# Side-chain changes in a minibinder against an ArsR-type protein

A phenylalanine set among helical leucines marks the site on this target, an HTH arsR-type domain-containing protein from Pseudomonadota. The binder is a three-helix miniprotein of 72 residues. All structures here are computed, and every verdict on binding comes from a predicted interface rather than a measurement.

Target sequence: MDSNLVVRALGALAHESRLAIFRALVVAGPEGMPAGEIAQQLGLSPSGLSFHLKDLSHAGLVNSEQKGRFIFYSANFDAMNGLLGFLTENCCAGADCSVQGASQCQGAKS

Starting binder: SSYYIMRFIQLAAYEGAYKSIKGGDDGDGKAFNKTMKDVLDDVKDDPKLQKFVKKLMKNKKKIKKKVKKLKN

Folding the sequences together gives this model.
Amino acid sequence: MDSNLVVRALGALAHESRLAIFRALVVAGPEGMPAGEIAQQLGLSPSGLSFHLKDLSHAGLVNSEQKGRFIFYSANFDAMNGLLGFLTENCCAGADCSVQGASQCQGAKS
Amino acid sequence: SSYYIMRFIQLAAYEGAYKSIKGGDDGDGKAFNKTMKDVLDDVKDDPKLQKFVKKLMKNKKKIKKKVKKLKN
């Protein structure tokens, strides 16, 4: 993962509406949800939501898939995992990895 | 599932640190603290997630140091 891509992703999330959108998609899980549902849940205008979804997609944080007549948006969990892998350098960020799975962060050296 | 929410919480901590550094309140970490307080409220019904959020908050300095490295 390139540090420039990481900075772009953090920048995309550094907006209260975009962070809230991303959280809602993470909560929704891999199946995601349609834009109308996102807008209704968060109280966002359709045009404002569309703009934010474009920014999140450009940063690689959100995927879209047409399911019938609706477009479903979902969090890109692979991108999320890649970002956290880079940011933590495979160590838990601020949490001791020995608490949840010590071998995941330190097992590569120990 | 709770796994994905824990990943989001981790990412929120780094985003909050990024906002603090970009916003110039690096000394106090006000943006970080606000972000983590919002997350803590969101998971107030789940003791495991509350513990996880609090651990990240205790490590604010380490998280901010990692984000500062991205600018260097």

That phenylalanine, target Phe22, meets Phe8 and Leu11 of binder helix 1. Each round changes the parent, meaning the best design so far, and is compared with it.

## Helix 3 and the edge of helix 2

Round 1 makes Asn59→Arg/Lys66→Arg in helix 3, where Asn59 touches target Gly94 and Lys66 forms a salt bridge with target Glu89. The pair outperforms the start in silico and becomes the parent. Arg59 has no stable partner, while Arg66 keeps the salt bridge and hydrogen-bonds to the backbone of target Phe86 and Leu87. Guanidinium suits backbone carbonyls, although this round cannot separate the two changes.

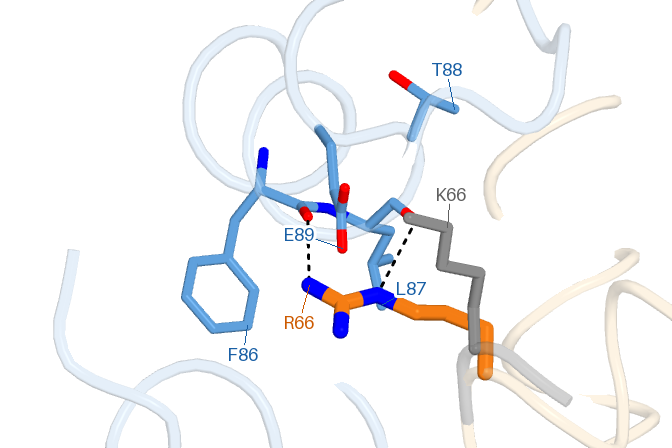
Lys66→Arg, with the old side chain in gray, the new one in orange, and target Phe86, Leu87, Thr88 and Glu89 in blue. These views use one predicted model apiece and draw its polar contacts as dashes; the description keeps to bonds found in a majority of the models.

Round 2 tests Lys71→Leu near the binder's C terminus, where the lysine has no lasting target contact. The change is predicted to improve binding and is kept. Leu71 rests against target Val7, and binder Leu70 gains target Ser3 and Val6, suggesting fuller nonpolar coverage of the target's N-terminal helix.

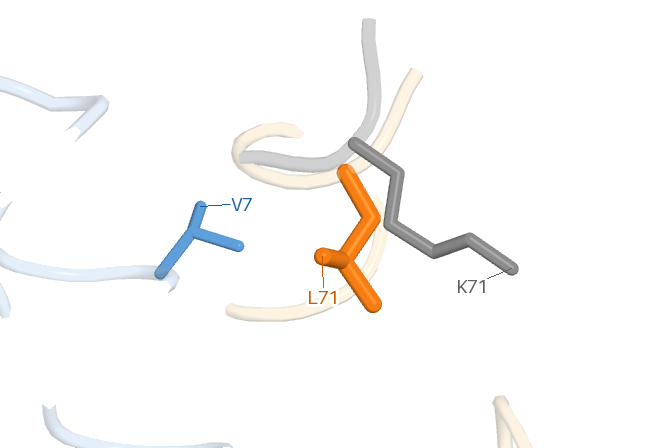
Lys71→Leu beside target Val7.

In round 3, Asp42→Phe replaces a helix 2 residue that forms a salt bridge with target Arg23. The calculation favors the change, which joins the parent. Phe42 lies against target Arg23 and Val27, so the nonpolar surface it buries probably outweighs the lost ion pair.

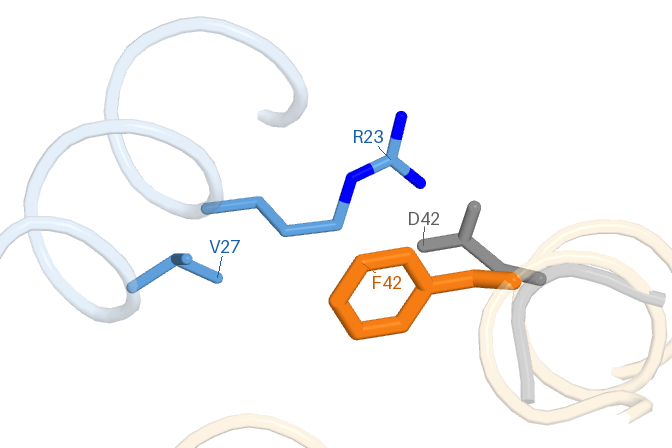
Asp42→Phe with target Arg23 and Val27, the old binder superimposed on the new pose.

Round 4, Arg59→Asn, restores the starting residue where the arginine has no stable partner. Predicted binding is about the same, and the parent keeps Arg59. Asn59 now touches target Gly101 and Ala102. The indifference to this reversal suggests that the gain in round 1 owes more to Arg66.

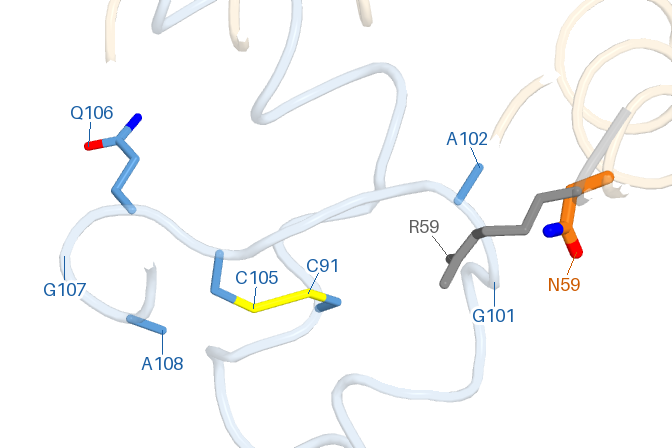
Arg59→Asn near target Cys91, Gly101, Ala102 and Cys105.

## Helix 1 and its surroundings

Round 5 combines Tyr4→Phe/Leu56→Ile. Tyr4 contacts target Phe77, whereas Leu56 in helix 3 has no consistent target contact. The variant ties with the parent in silico and is set aside. Phe4 reaches target Met80 as well as Phe77, and Ile56 remains unengaged. The tyrosine hydroxyl appears dispensable.

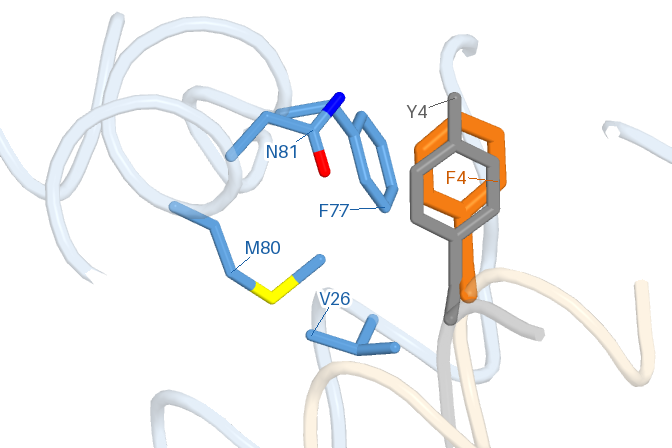
Tyr4→Phe among target Val26, Phe77, Met80 and Asn81.

Round 6 introduces Phe8→Tyr/Glu15→Ala/Arg59→Asn. Phe8 sits against target Leu19, Phe22, Arg23 and Val26, Glu15 touches target Leu13 and Ala14, and Arg59 lacks a regular partner. Together the changes are expected to help, and all three are carried forward.

Tyr8 keeps the same neighbors, Ala15 retains target Leu13, and Asn59 grazes target Asp96. The pose shifts: binder Ala12 meets target Leu19, binder Phe52 meets target Val99, and binder Lys34 forms a salt bridge with target Glu16. Removing a carboxylate from a nonpolar patch may let helix 1 settle differently, but no single change can be credited.

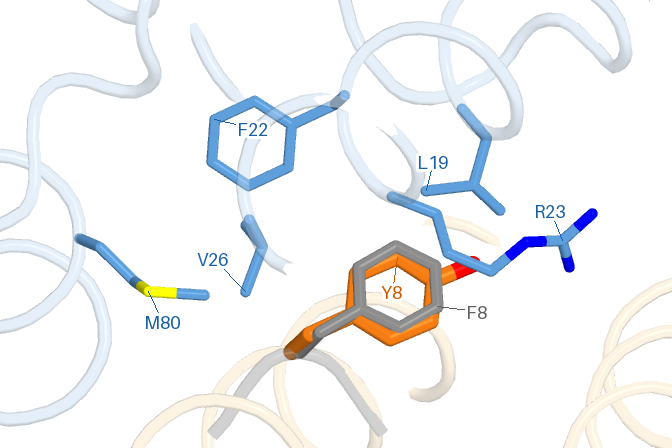
Phe8→Tyr with target Leu19, Phe22, Arg23, Val26 and Met80.

Round 7 pairs Tyr4→Trp/Asp38→Lys. Tyr4 rests on target Phe77, and Asp38 in helix 2 lies near the like charge of target Glu16. The calculation has no clear preference, so the parent stands. Trp4 spans target Phe77, Met80 and Asn81, and Lys38 pairs with Glu16, but binder Lys34 loses its own bridge to that glutamate. Contacts elsewhere also come and go, so the gains and losses may cancel.

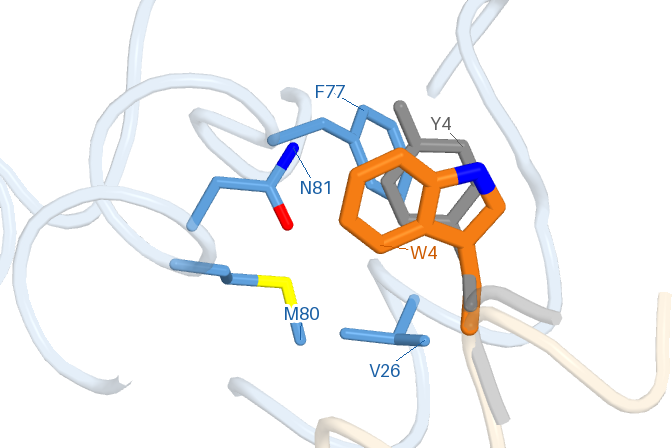
Tyr4→Trp beside target Val26, Phe77, Met80 and Asn81.

## Helix 3 and the target's C-terminal loop

Round 8 makes Phe52→Gln, replacing a ring that contacts target Val99. Expected binding holds level, and the change is not adopted. Gln52 only brushes Val99, which binder Asn59 now touches. This loop contact seems either minor or replaceable.

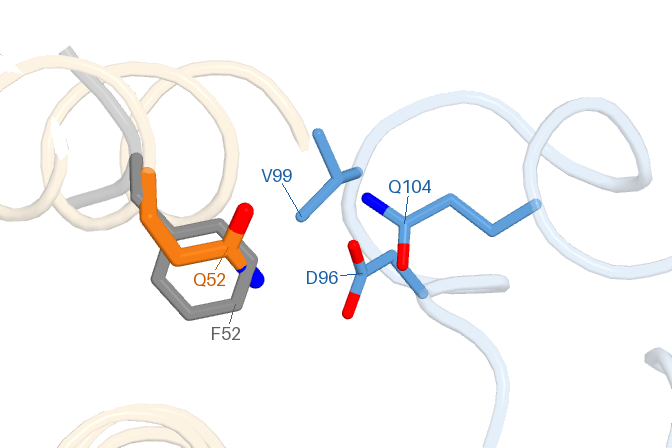
Phe52→Gln near target Asp96, Val99 and Gln104.

Round 9 tests Ala15→Phe/Asn59→Tyr/Lys62→Phe. Ala15 in helix 1 touches target Leu13, Asn59 grazes target Asp96, and Lys62 skims target Ala95 and Asp96. The variant is predicted to bind far worse and is dropped. Phe15 contacts target Leu10, Leu13 and Leu19, Tyr59 reaches target Ala102, and Phe62 brushes target Cys97. These contacts do not explain the loss. A large ring at position 15 might disturb the seating of helix 1, but its effect is not isolated.

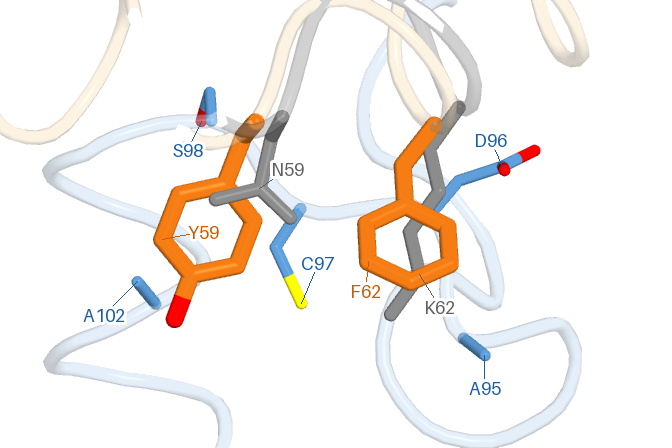
Lys62→Phe and Asn59→Tyr with target Ala95, Asp96, Cys97, Ser98 and Ala102.

## The N-terminal half of helix 1

Round 10 takes Tyr4→Phe alone, again at the contact with target Phe77. The result is neutral in silico, and Tyr4 stays. Phe4 adds target Met80, as in round 5. This spot appears to accept several aromatic rings without rewarding their extra contacts.

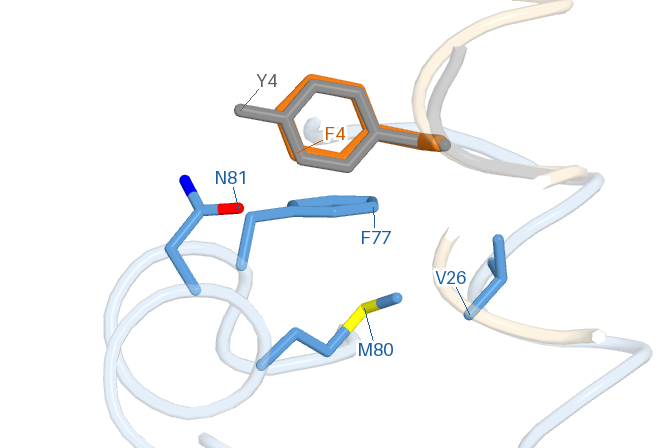
Tyr4→Phe with target Val26, Phe77, Met80 and Asn81.

Round 11 makes Arg7→Leu/Leu11→Lys. Arg7 lies along target Met80 and Leu84 and hydrogen-bonds to target Asn81, while Leu11 sits among target Leu13, Phe22, Leu83 and Leu84. The pair is strongly disfavored by the calculation and is discarded.

Leu7 keeps the nonpolar contacts but loses the hydrogen bond, and binder Tyr3 bonds to Asn81 instead. Lys11 contacts target Leu13, Phe22, Met80 and Leu83 and donates a hydrogen bond to the Met80 backbone. Placing a charge in this hydrophobic pocket is probably costly, though the loss of Arg7 may contribute.

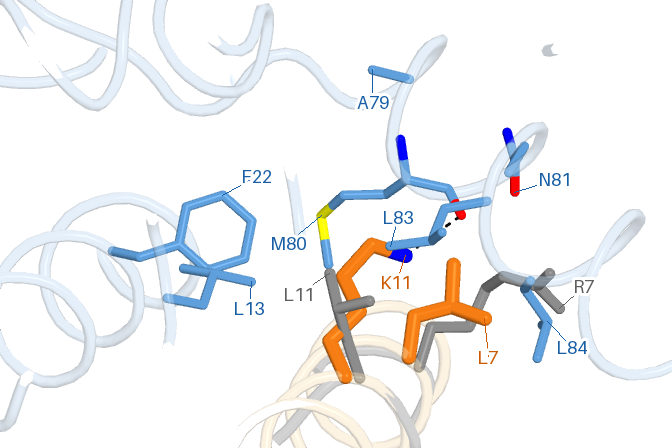
Leu11→Lys and Arg7→Leu among target Leu13, Phe22, Met80, Asn81, Leu83 and Leu84.

In round 12, Ile5→Met alters a contact with target Val27. Predicted binding scarcely moves, and the parent is retained. Met5 only skims target Val26 and Val27, and binder Lys55 loses target Val99, suggesting that snug packing is not critical at either spot.

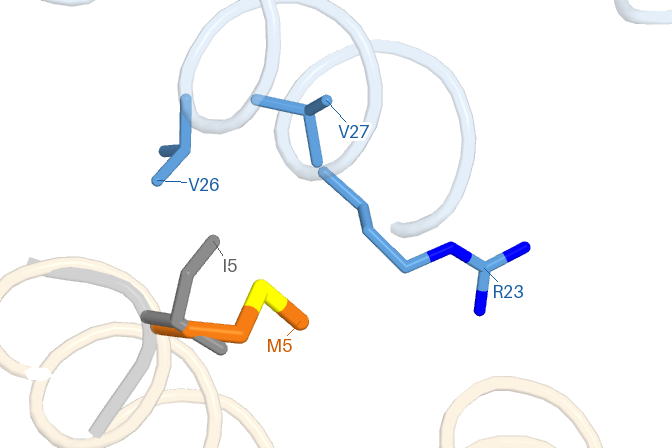
Ile5→Met near target Arg23, Val26 and Val27.

## Helix 2 opposite target Arg23 and Glu16

Round 13, Phe42→Trp, enlarges the ring lying on target Arg23 and Val27. The two designs perform alike in silico, so Phe42 remains. Trp42 has the same partners, and binder Tyr8 gains a hydrogen bond to the backbone of target Leu19. A phenyl ring may already cover the available surface.

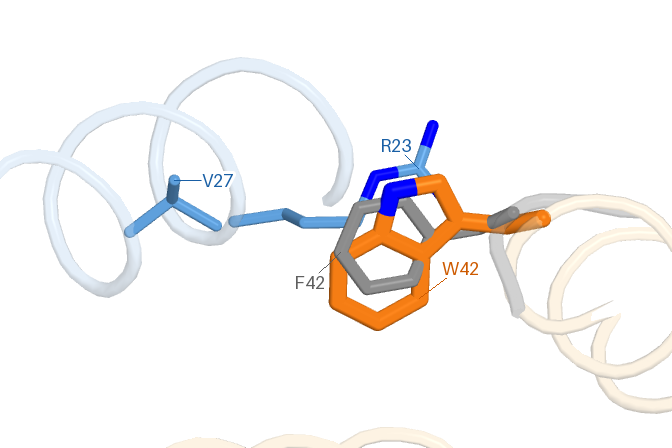
Phe42→Trp beside target Arg23 and Val27.

Round 14 tests Asp38→Ile, removing the negative charge close to target Glu16. The change is expected neither to help nor to hurt and is left out. Ile38 touches Glu16, and helix 1 gains some contacts. However, binder Lys34 loses its salt bridge, and binder Leu11 and Phe42 lose target Leu13 and Val27, respectively. Any relief from repulsion may be offset.

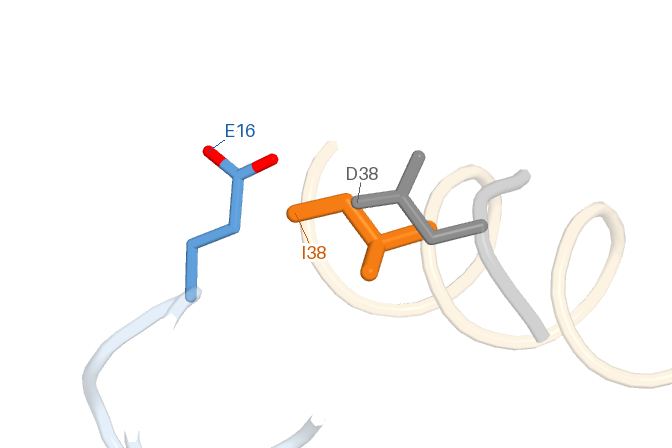
Asp38→Ile next to target Glu16.

## Helices 1 and 3 around target Leu87

Round 15 combines Tyr14→Arg/Leu56→Arg. Tyr14 lies on target Leu84 and Leu87, and Leu56 grazes target Ser98. Computed binding is comparable, and neither change is kept. Arg14 contacts target Leu10 and Leu87 and hydrogen-bonds to the backbone of target Ser110, while Arg56 bonds to that of target Lys109. Binder Phe52 and Lys55 lose target Val99, and binder Arg66 loses its bond to target Phe86. Bonds to a presumably mobile chain end may do no more than balance these losses.

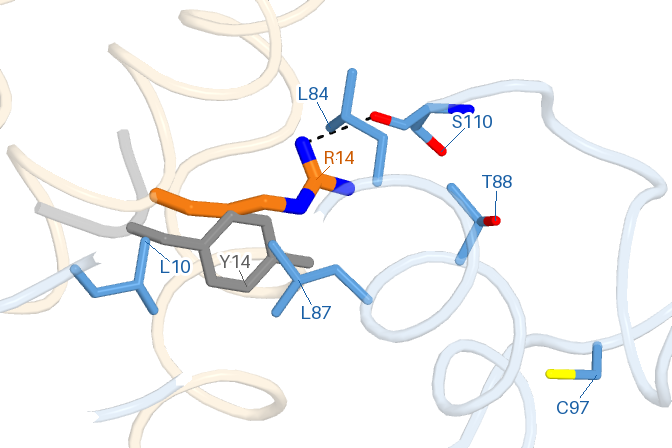
Tyr14→Arg with target Leu10, Leu84, Leu87 and Ser110.

Round 16 introduces Tyr8→Gln/Tyr14→Glu. Tyr8 covers target Leu19, Phe22, Arg23 and Val26, and Tyr14 covers target Leu84 and Leu87. The variant underperforms the parent in silico by a wide margin and is rejected. Its placement on the target is too uncertain to assign contacts. Exchanging both rings for smaller polar groups probably removes much of the hydrophobic fit. Position 14 tolerates arginine, which casts suspicion on Gln8, but glutamate could behave differently.

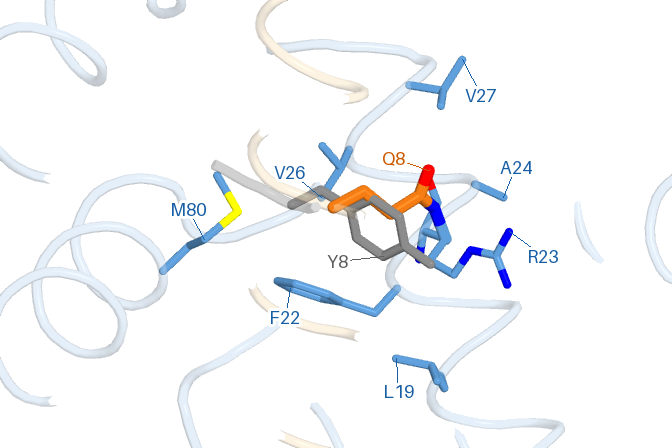
Tyr8→Gln with target Leu19, Phe22, Arg23 and Val26.

Round 17 makes Asn33→Asp/Lys55→Ser/Arg66→Lys. Asn33 in helix 2 has no regular target partner, Lys55 touches target Val99, and Arg66 bonds to the backbone of target Phe86 and Leu87. The calculation rates the variant about equal, leaving the parent in place. Neither Asp33 nor Ser55 holds a target contact, Lys66 rests on Leu87, and binder Tyr14 gains target Leu10. The arginine's backbone bonds thus appear dispensable in this setting, whatever they contribute in the earlier pose.

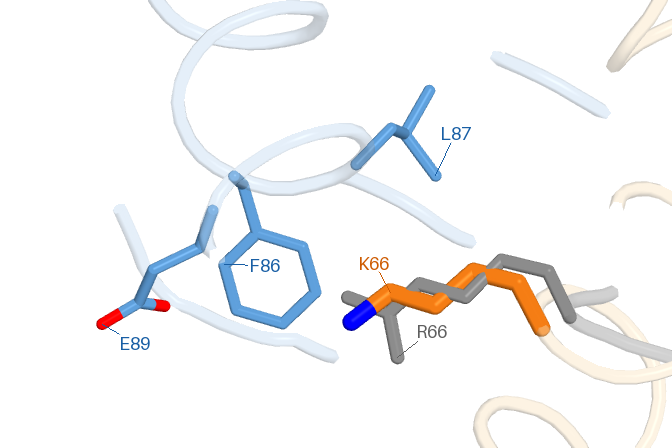
Arg66→Lys beside target Phe86, Leu87 and Glu89.

## The whole interface

The best design is the parent from round 6, which carries Phe8→Tyr/Glu15→Ala/Asp42→Phe/Lys66→Arg/Lys71→Leu. It is predicted to bind far better than the start, and its interface is modelled with confidence.

Final binder: SSYYIMRYIQLAAYAGAYKSIKGGDDGDGKAFNKTMKDVLDFVKDDPKLQKFVKKLMKNKKKIKKRVKKLLN

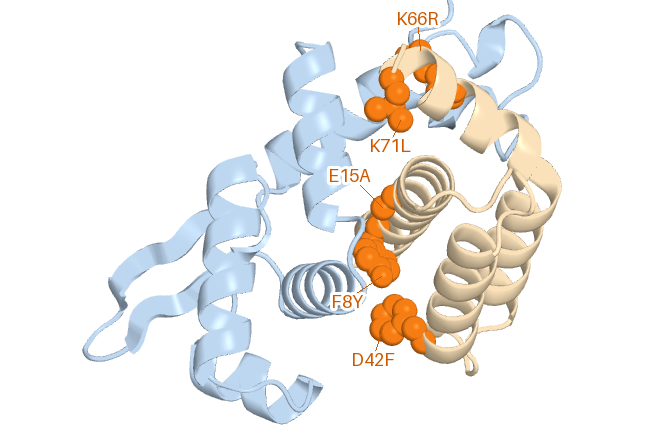
The final complex, with the target in pale blue, the binder in pale orange, and side chains that differ from the start as orange spheres.

The predictions favor a largely hydrophobic face on binder helix 1. It has an aromatic ring at position 8 against target Leu19 and Phe22, leucine at 11 in the adjoining pocket, arginine at 7 reaching target Asn81, and a small residue at 15. These preferences are inferred from combined changes. The clearest individual gains lie on the flanks: an aromatic ring at binder position 42 over target Arg23 and Val27, and leucine at 71 against target Val7.

The calculation allows latitude elsewhere in the binder, accepting Tyr, Phe or Trp at 4, Ile or Met at 5, Tyr or Arg at 14 and, in the later pose, Arg or Lys at 66. New side chains facing target Glu16 from position 38, or the C-terminal loop from 52 and 56, bring no predicted benefit. The combinations it disfavors are a charge at 11 with loss of Arg7, polar replacements for both rings at 8 and 14, and bulky aromatics at 15, 59 and 62 together.